Side-chain swaps in a minibinder against a cation:proton antiporter regulatory subunit

Target, from Actinomycetota (possibly one domain of the protein): MTEIHETELPGVGVLQEFDTVGGSRVGVLTTRAGRRELLFYDDEDPDSCRAMVHLDPEDGLVLADLLGGTHVVDAAASLQRLEGLAIDWLTVHRSSALAGSTIGDAGVRQGTGASIVAIIRGSSTNAAPGPADRLEVGDVVVAVGTPEAVERLTALVESG

Starting binder, 64 residues: MSEEERLYRRLYRLSAELIEAAMEWREVKESPSDEEDEERLEELKEIIKELIEEILEIMDQLGL

Folding the sequences together gives this model.
């Protein structure tokens, strides 16, 4: 069972740490301004920080996507080629032209041929969303259609 | 209840089933594979394919 250890650092922020299954320690320092520092510790001396990476809020979203939302890496392992049909999970990137638009205003089906069957936001799932439902940065869109249509939607959702 | 309302309810149900099946497929695929996992993956692919086909048909009927 992974335990997160939280330490308040007065004048700095809150440090949250955990030990990986592999025995490494990883920490995230959240400052009062909302900035994050990603910390890695020495394997031989886990109280010694070996490296620190400063993350702006946008960087945190990218890292979270890389670690948990691996839709691009999973494309080869995905269900995209189900005899002329495809389904994929697409994360709305901060640079996406669709971010902040409704499904209807974005013209998703008209522009790509793909259909959105769910929007996953945090722990919440909006199944069968309608044209008035809004796409936000960080949403995971479940898309279906032909492989070509899903690829077209992927380009809009992930890069604008 | 109108026919349109029935179709929307069915669309919601099928979409939820699709999400669950597709999430299971990803979880199994991301685990080390063995014979049981490969068989389950093929089952899930067929289930997902049938769900997508029905969902797309309903969306066409609703003009979505």
């Amino acid at each position: 069972m992974t335990e997160i250890h939280e330490t308040e650092l007065p004048g700095v922020g809150v440090l949250q740490e955990f030990d990986t299954v592999g025995g490494s320690r990883v920490g995230v320092l959240t400052t009062r301004a909302g900035r994050r520092e990603l910390l890695f510790y020495d394997d031989e001396d886990p109280d010694s920080c070996r490296a620190m990476v400063h993350l702006d809020p946008e960087d945190g979203l990218v890292l979270a996507d890389l670690l948990g939302g691996t839709h691009v890496v999973d494309a080869a392992a995905s269900l995209q080629r189900l005899e002329g049909l495809a389904i994929d999970w697409l994360t709305v990137h901060r640079s996406s032209a669709l971010a902040g638009s409704t499904i209807g205003d974005a013209g998703v089906r008209q522009g790509t041929g793909a259909s959105i069957v769910a929007i996953i936001r945090g722990s919440s799932t909006n199944a069968a969303p309608g044209p008035a439902d809004r796409l936000e940065v960080g949403d995971v869109v479940v898309a279906v259609g032909t492989p070509e249509a899903v690829e077209r939607l992927t380009a809009l959702v992930e890069s604008g | 209840m109108s026919e349109e309302e029935r179709l929307y309810r069915r669309l919601y149900r099928l979409s939820a089933e699709l999400i669950e099946a597709a999430m299971e497929w990803r979880e199994v695929k991301e685990s080390p594979s063995d014979e049981e996992d490969e068989e389950r993956l093929e089952e899930l692919k067929e289930i997902i394919k049938e769900l997508i086909e029905e969902i797309l048909e309903i969306m066409d009927q609703l003009g979505l």

The site was a largely hydrophobic face of the target's strands, including Ile87, Trp89, Ala118 and Val144. Around it lay a loop carrying Leu82, Glu83 and Leu85, another running from Ala128 to Pro131, and a helix bearing Arg109. The binder laid two helices across this surface.

All structures and outcomes here came from prediction, and none was measured in a lab. Each mutant was made from the best design so far, the incumbent, and compared with it.

The first mutant changed lysine 45 to leucine and leucine 64 to lysine. In the binder's second helix, Lys45 had rested on target Leu82, while Leu64, at the chain's end, had made a backbone hydrogen bond to target Arg109. If both swaps were made, binding would probably be compromised. The mutant had no reliable modelled position on the target. A lysine near Arg109 may have been repelled, but the two effects could not be separated.

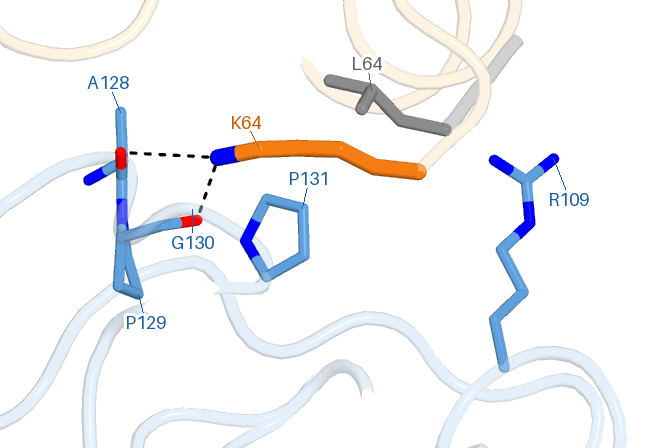
Leucine 64 to lysine near target Arg109 and Pro131, with the old side chain gray, the new one orange and target residues blue. Dashes in these pictures mark polar contacts in a single prediction; the discussion ignores those that don't recur across predictions.

Next came tryptophan 25 to arginine, in the first helix, where the indole had lain against target Ser78 and Leu79. In comparison to the incumbent, this binder showed a large gain in predicted affinity, and it took over. Arg25 packed against target Gln80 and hydrogen bonded to it. The binder's Ala22 added a backbone hydrogen bond to Gln80 and contact with target Ile87, and its Met23 reached target Trp89, although the second helix gave up contacts with target Leu79, Ile87 and Leu85. A long, flexible hydrogen bond donor probably suited this polar spot and let the first helix seat better.

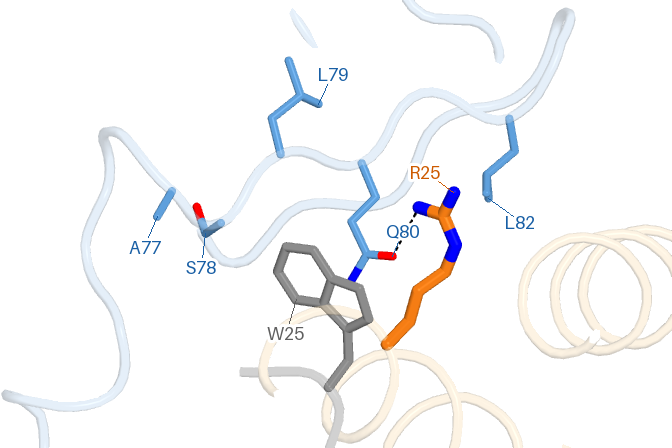
Tryptophan 25 to arginine beside target Ser78, Leu79 and Gln80.

Isoleucine 52 to tryptophan altered a second-helix residue that had sat on target Leu85 and Val144. This variant's affinity was estimated to be far lower than the incumbent's. No convincing complex emerged, plausibly because the indole was too bulky for the space between those aliphatic side chains.

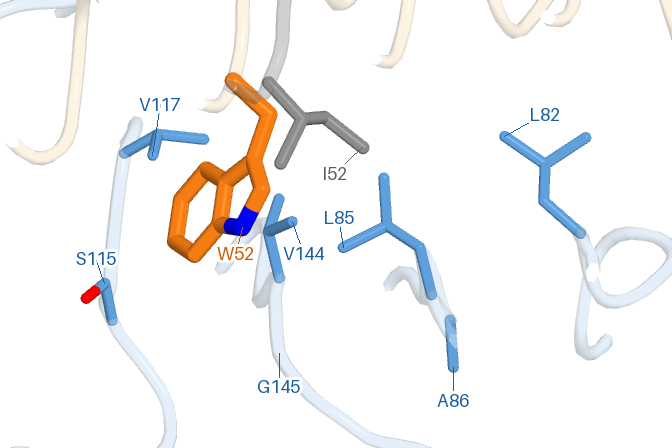
Isoleucine 52 to tryptophan near target Leu85 and Val144.

Lysine 45 to methionine replaced a residue that by now both touched target Leu82 and formed a salt bridge with target Glu83. Against the incumbent, it likely lost on binding by a wide margin. Met45 kept the Leu82 contact but had no charge to offer Glu83. The hydrogen bonds from binder Ala22 and Arg25 to target Gln80 also vanished, while some contacts of the starting design returned. The salt bridge may have helped hold the newer seating.

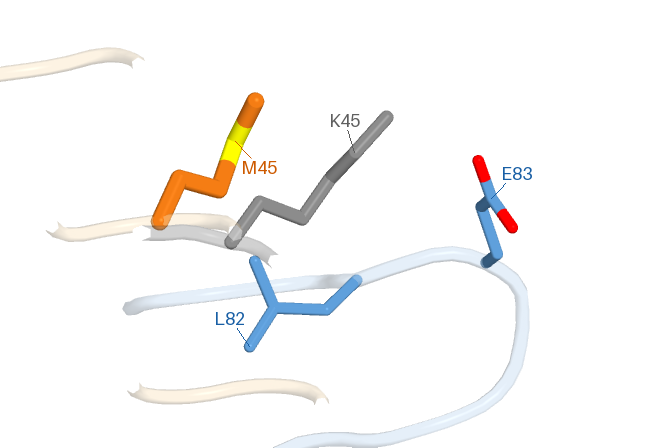
Lysine 45 to methionine beside target Leu82 and Glu83.

Leucine 56 to phenylalanine changed a second-helix residue that had only grazed target Ser115 and Val144. With this swap, the binder appeared in the model to bind much less tightly. Its placement became uncertain. Such light contacts explained little, though a rigid ring may have crowded the interface or the binder's own core.

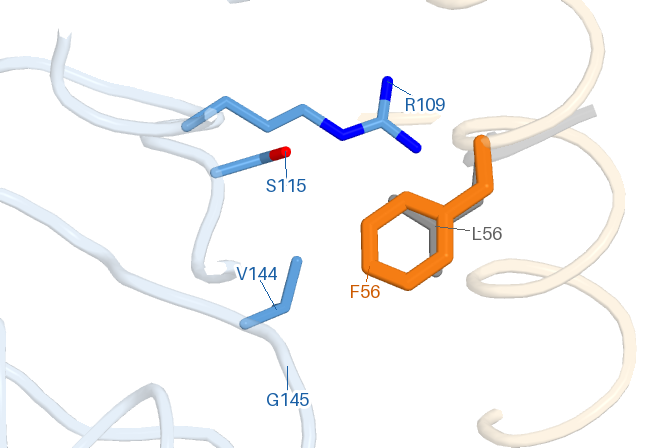
Leucine 56 to phenylalanine near target Ser115 and Val144.

Isoleucine 48 to leucine involved another second-helix position, one that had leaned on target Leu82. If this swap were made, binding would probably be about the same. Leu48 made the same contact, suggesting that a similarly sized aliphatic group served regardless of branching. The incumbent kept its isoleucine.

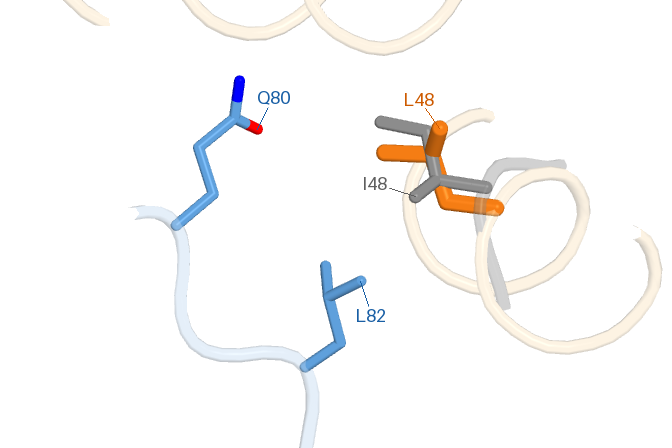
Isoleucine 48 to leucine near target Gln80 and Leu82.

Another mutant paired leucine 18 to lysine with leucine 56 to glutamine. The binder's Leu18, in the first helix, had covered target Ile87, and its Leu56 had brushed target Ser115 and Val144. In comparison to the incumbent, the pair showed a large loss of predicted affinity. No dependable pose was found. Both swaps put polar groups against a mostly greasy surface, and either could have been responsible.

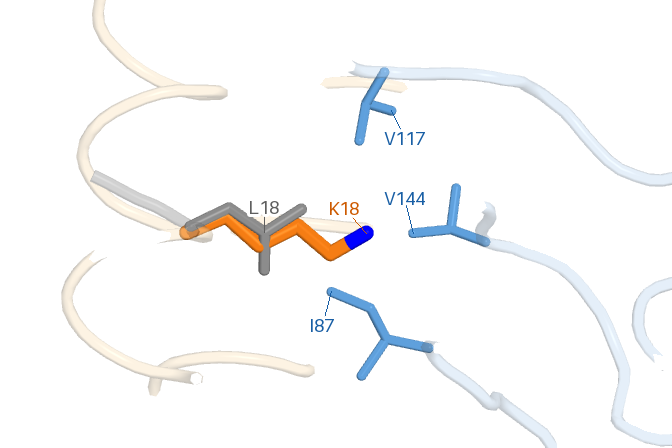
Leucine 18 to lysine near target Ile87, Val117 and Val144, with the mutant overlaid on the earlier pose.

Arginine 25 to leucine was then combined with leucine 64 to arginine. Binder Arg25 had hydrogen bonded to target Gln80, and binder Leu64 had touched target Pro131 while its backbone held target Arg109. This variant's affinity was estimated to be far below the incumbent's. It could not be placed with confidence. Leucine's side chain could not hydrogen bond to Gln80, and a positive charge again approached Arg109, so there were two plausible causes.

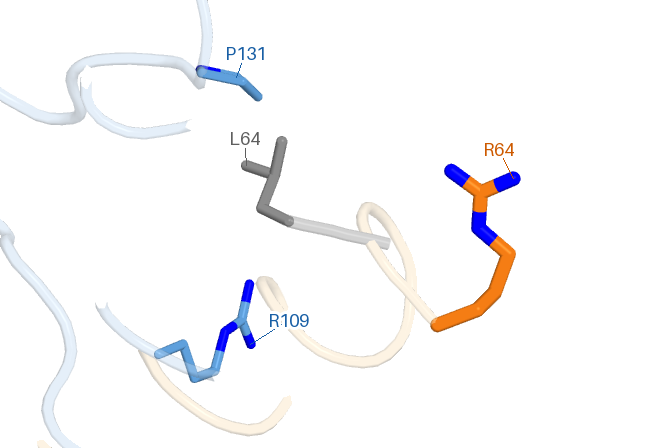
Leucine 64 to arginine near target Arg109 and Pro131, with the mutant overlaid on the earlier pose.

Arginine 25 to asparagine came with isoleucine 48 to tyrosine, altering the binder's partners for target Gln80 and Leu82 respectively. Against the incumbent, the pair likely lost heavily on binding. The model settled on no clear arrangement. Asparagine may have been too short or tyrosine too large, and this mutant could not say which.

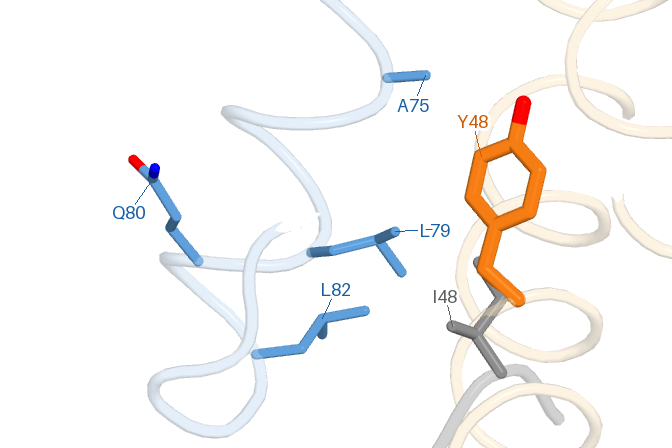
Isoleucine 48 to tyrosine near target Leu79, Gln80 and Leu82.

Leucine 56 to serine returned to the residue lying lightly against target Ser115 and Val144. With serine there, the binder appeared to bind far less tightly in the prediction. Again there was no trustworthy pose. Since both larger and smaller replacements had fared badly alone, leucine probably supplied a hydrophobic filling of the proper size, perhaps as much for the binder's fold as for the interface.

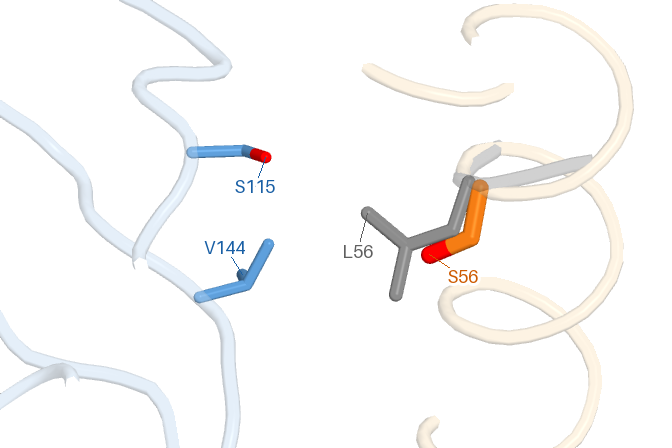
Leucine 56 to serine near target Ser115 and Val144, with the mutant overlaid on the earlier pose.

Arginine 25 to asparagine was also tried alone, at the residue that had packed on and hydrogen bonded to target Gln80. If only this swap were made, binding would probably be severely compromised. The complex was poorly defined, so this swap could have sunk the earlier pair without help from the tyrosine. Polarity was apparently not enough, and arginine's reach or charge seemed to matter.

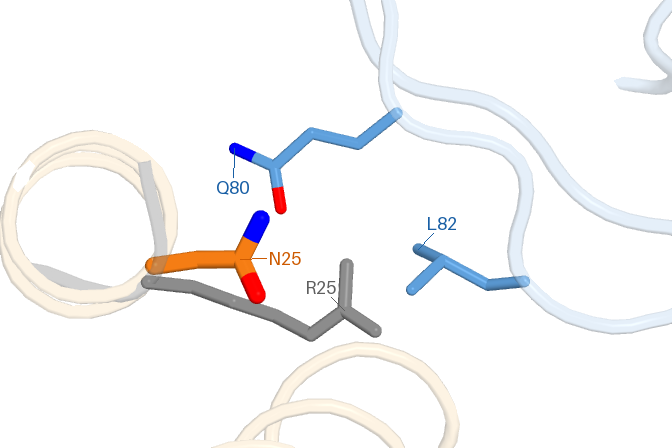
Arginine 25 to asparagine near target Gln80 and Leu82, with the mutant overlaid on the earlier pose.

Isoleucine 48 to lysine revisited the binder's contact with target Leu82. In comparison to the incumbent, this mutant showed a steep drop in computed affinity. It had no well-supported pose. Given that leucine had been tolerated, the likely trouble was a charge where hydrophobic packing was needed.

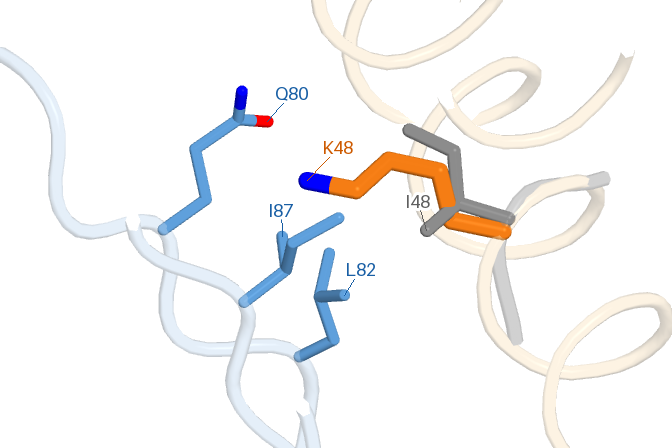
Isoleucine 48 to lysine near target Gln80, Leu82 and Ile87, with the mutant overlaid on the earlier pose.

Serine 15 to phenylalanine and isoleucine 19 to methionine were made together in the first helix. Ser15 had skimmed target Val117, Ala127 and Ala128, and Ile19 had lightly met target Trp89, Ala118, Thr125 and Val142. The variant's affinity was estimated to be much lower than the incumbent's. Its docking was unresolved. A ring in place of a small serine might have propped the helix off the strands, but the methionine could not be cleared of blame.

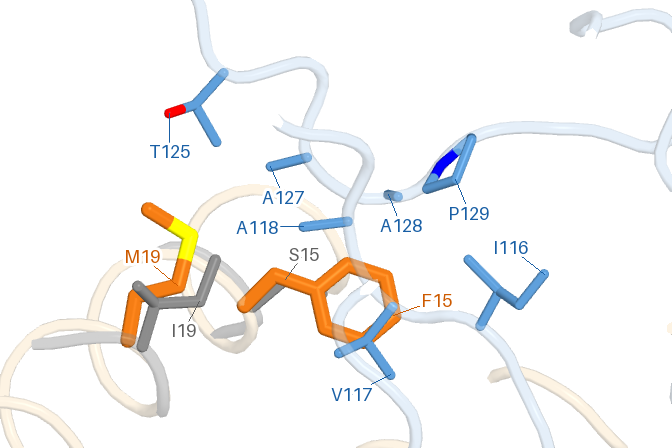
Serine 15 to phenylalanine and isoleucine 19 to methionine near target Val117, Ala118 and Ala127, with the mutant overlaid on the earlier pose.

Tyrosine 8 to tryptophan changed a residue early in the first helix that had made no consistent contact with the target. Against the incumbent, it likely won on binding, and it was carried forward. Trp8 lay on target Pro129 and Gly130. Proline's ring and the exposed backbone at a glycine make good surfaces for an aromatic group, and the larger indole presumably reached them where tyrosine had not.

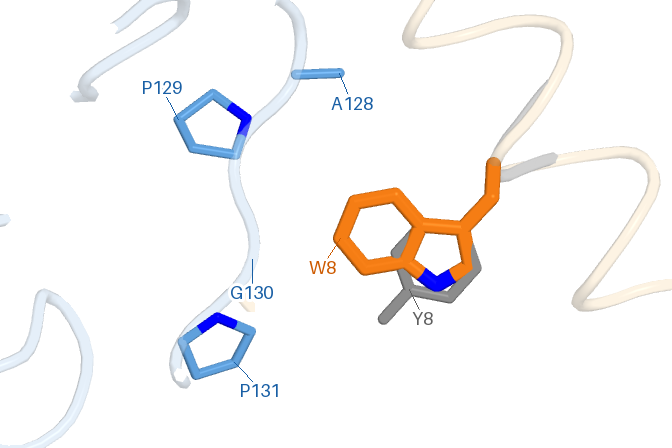
Tyrosine 8 to tryptophan beside target Pro129 and Gly130, with the old binder overlaid on the new pose.

Lysine 49 to tyrosine replaced a second-helix residue that had lain along target Leu82 and Leu85 and formed a salt bridge with target Glu83. With this swap, the binder appeared to bind much less tightly in the model. Tyr49 still touched both leucines, but the salt bridge was gone, and binder Trp8 slipped off target Gly130. As at position 45, keeping the packing apparently did not make up for losing the charge.

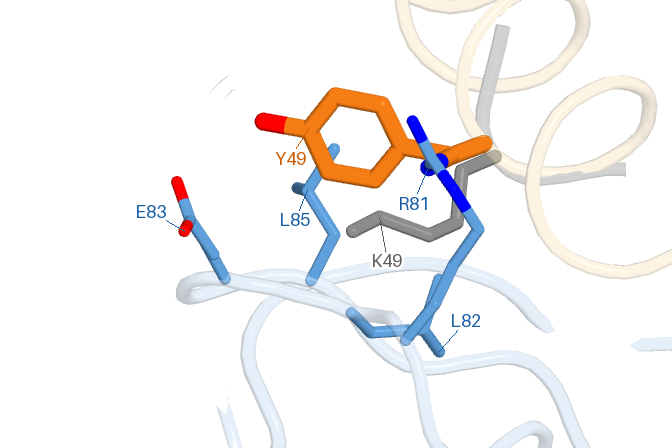
Lysine 49 to tyrosine beside target Leu82, Glu83 and Leu85, with the old binder overlaid on the new pose.

Alanine 16 to valine was paired with isoleucine 52 to leucine. The binder's Ala16, in the first helix, had had no steady partner, while its Ile52 had rested on target Leu85 and Val144. If both swaps were made, binding would probably be badly compromised. Val16 only just reached target Ala127 and Leu52 kept the old contacts, but binder Lys49 came away from target Leu82 and Leu85. A changed shape at 52 or valine's poorer fit to a helix may have contributed, though the contacts hardly explained so large a drop.

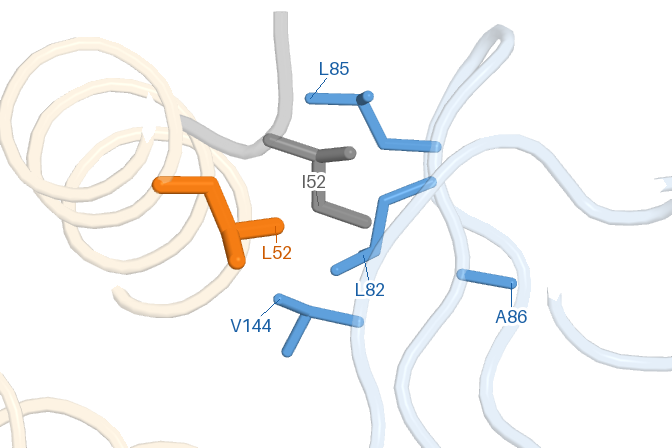
Isoleucine 52 to leucine near target Leu82, Leu85 and Val144.

Serine 15 to glutamate came with alanine 16 to tyrosine. Binder Ser15 had been in faint contact with target Val117, Ala127 and Ala128, and Ala16 had held nothing consistently. In comparison to the incumbent, this binder showed a large predicted loss of affinity. Yet Glu15 packed on target Val117 and hydrogen bonded to the backbone of target Ala128, and Tyr16 met target Thr125. Meanwhile binder Trp8 lost target Gly130, and binder Lys49 lost target Leu85. The added bulk, or the cost of partly burying a carboxylate, may have outweighed the new contacts.

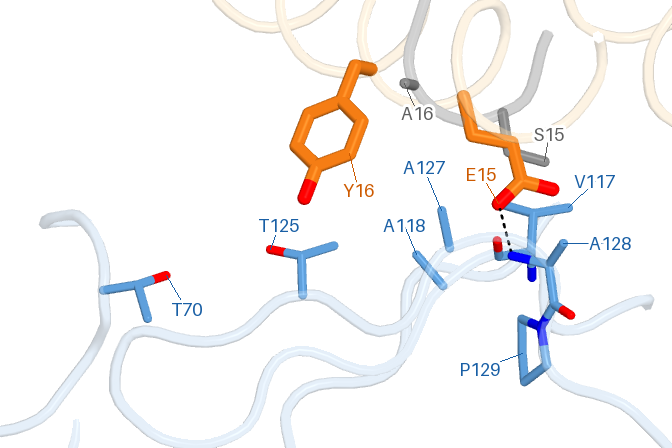
Serine 15 to glutamate and alanine 16 to tyrosine near target Val117, Thr125 and Ala128.

Tyrosine 12 to glutamate and arginine 26 to glycine both fell in the first helix. Tyr12 had rested on target Ala127, and Arg26 had grazed target Ala77, Ser78 and Gln80. This variant's affinity was estimated to be higher than the incumbent's, and both swaps were kept. The new residues did little directly, with Glu12 brushing target Ala127 and Ala128, and Gly26 brushing target Ala76 and Gln80. However, binder Trp8 gained target Ala128, and binder Met23 gained target Ala76 and Ala77. Trimming the side chains may have let their neighbours settle closer, though neither swap could be credited alone.

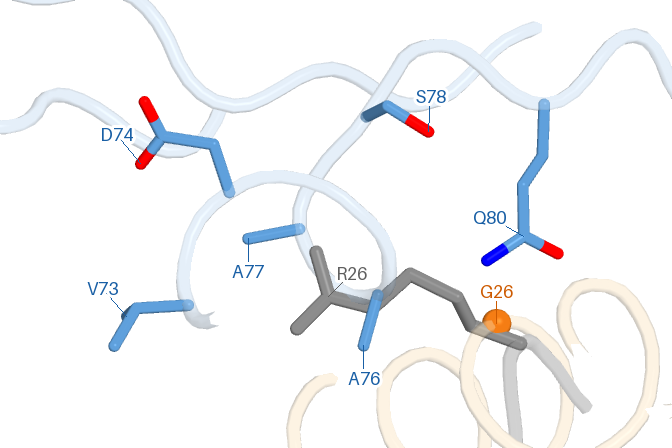
Arginine 26 to glycine near target Ala76, Ala77, Ser78 and Gln80.

Glutamate 30 to lysine was tried with leucine 64 to valine. Glu30, at the end of the binder's first helix, had touched target Ala75, and Leu64 had engaged target Arg109 and Pro131. Against the incumbent, the pair likely tied on binding, and it was not adopted. Lys30 touched target Ala75 and Ala76, and Val64 kept both the backbone hydrogen bond and the proline contact. Unless opposing effects cancelled, position 30 was indifferent to charge and a smaller hydrophobic residue sufficed at 64.

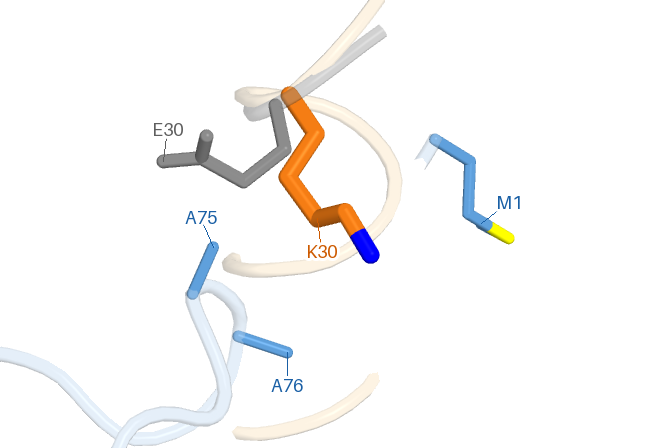
Glutamate 30 to lysine near target Ala75 and Ala76.

The best design overall carried tyrosine 8 to tryptophan, tyrosine 12 to glutamate, tryptophan 25 to arginine and arginine 26 to glycine. Its interface was modelled with confidence, and it was predicted to bind far better than the starting binder.

Its sequence was: MSEEERLWRRLERLSAELIEAAMERGEVKESPSDEEDEERLEELKEIIKELIEEILEIMDQLGL

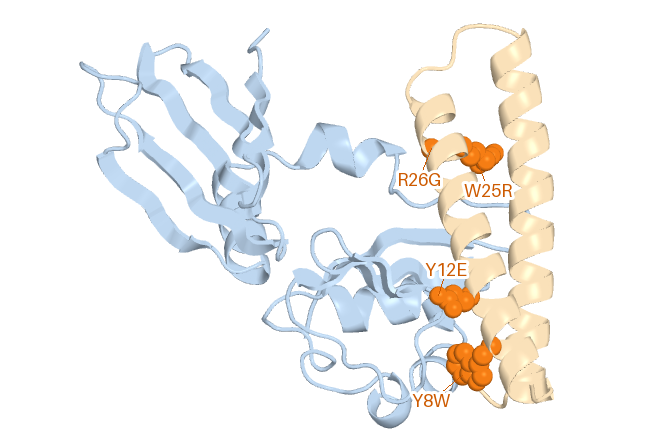
The final complex, with the target pale blue, the binder pale orange and the side chains that differ from the start as orange spheres.

For this target, the predictions favored an aliphatic centre on the binder, with Leu18 on target Ile87, isoleucine or leucine at 48 on target Leu82, Ile52 on target Leu85 and Val144, and leucine at 56. Binder Ile19, Ala22 and Met23 covered target Ala118 and Trp89. Around that centre they favored arginine at 25 for target Gln80, lysines at 45 and 49 for target Glu83, and tryptophan at 8 for the target's Ala128 to Gly130 loop. Target Arg109 was held by a salt bridge from binder Asp60 and by the backbone of an aliphatic residue at 64. Glutamate at 12 and glycine at 26 were favored as a pair.

The predictions argued against aromatic bulk at 52 or 56, serine at 56, lysine at 48, asparagine at 25, and neutral replacements for either lysine facing Glu83. Larger residues at 15 and 16, lysine at 18 and positive charge at 64 also looked best avoided, although those were only tested alongside other swaps.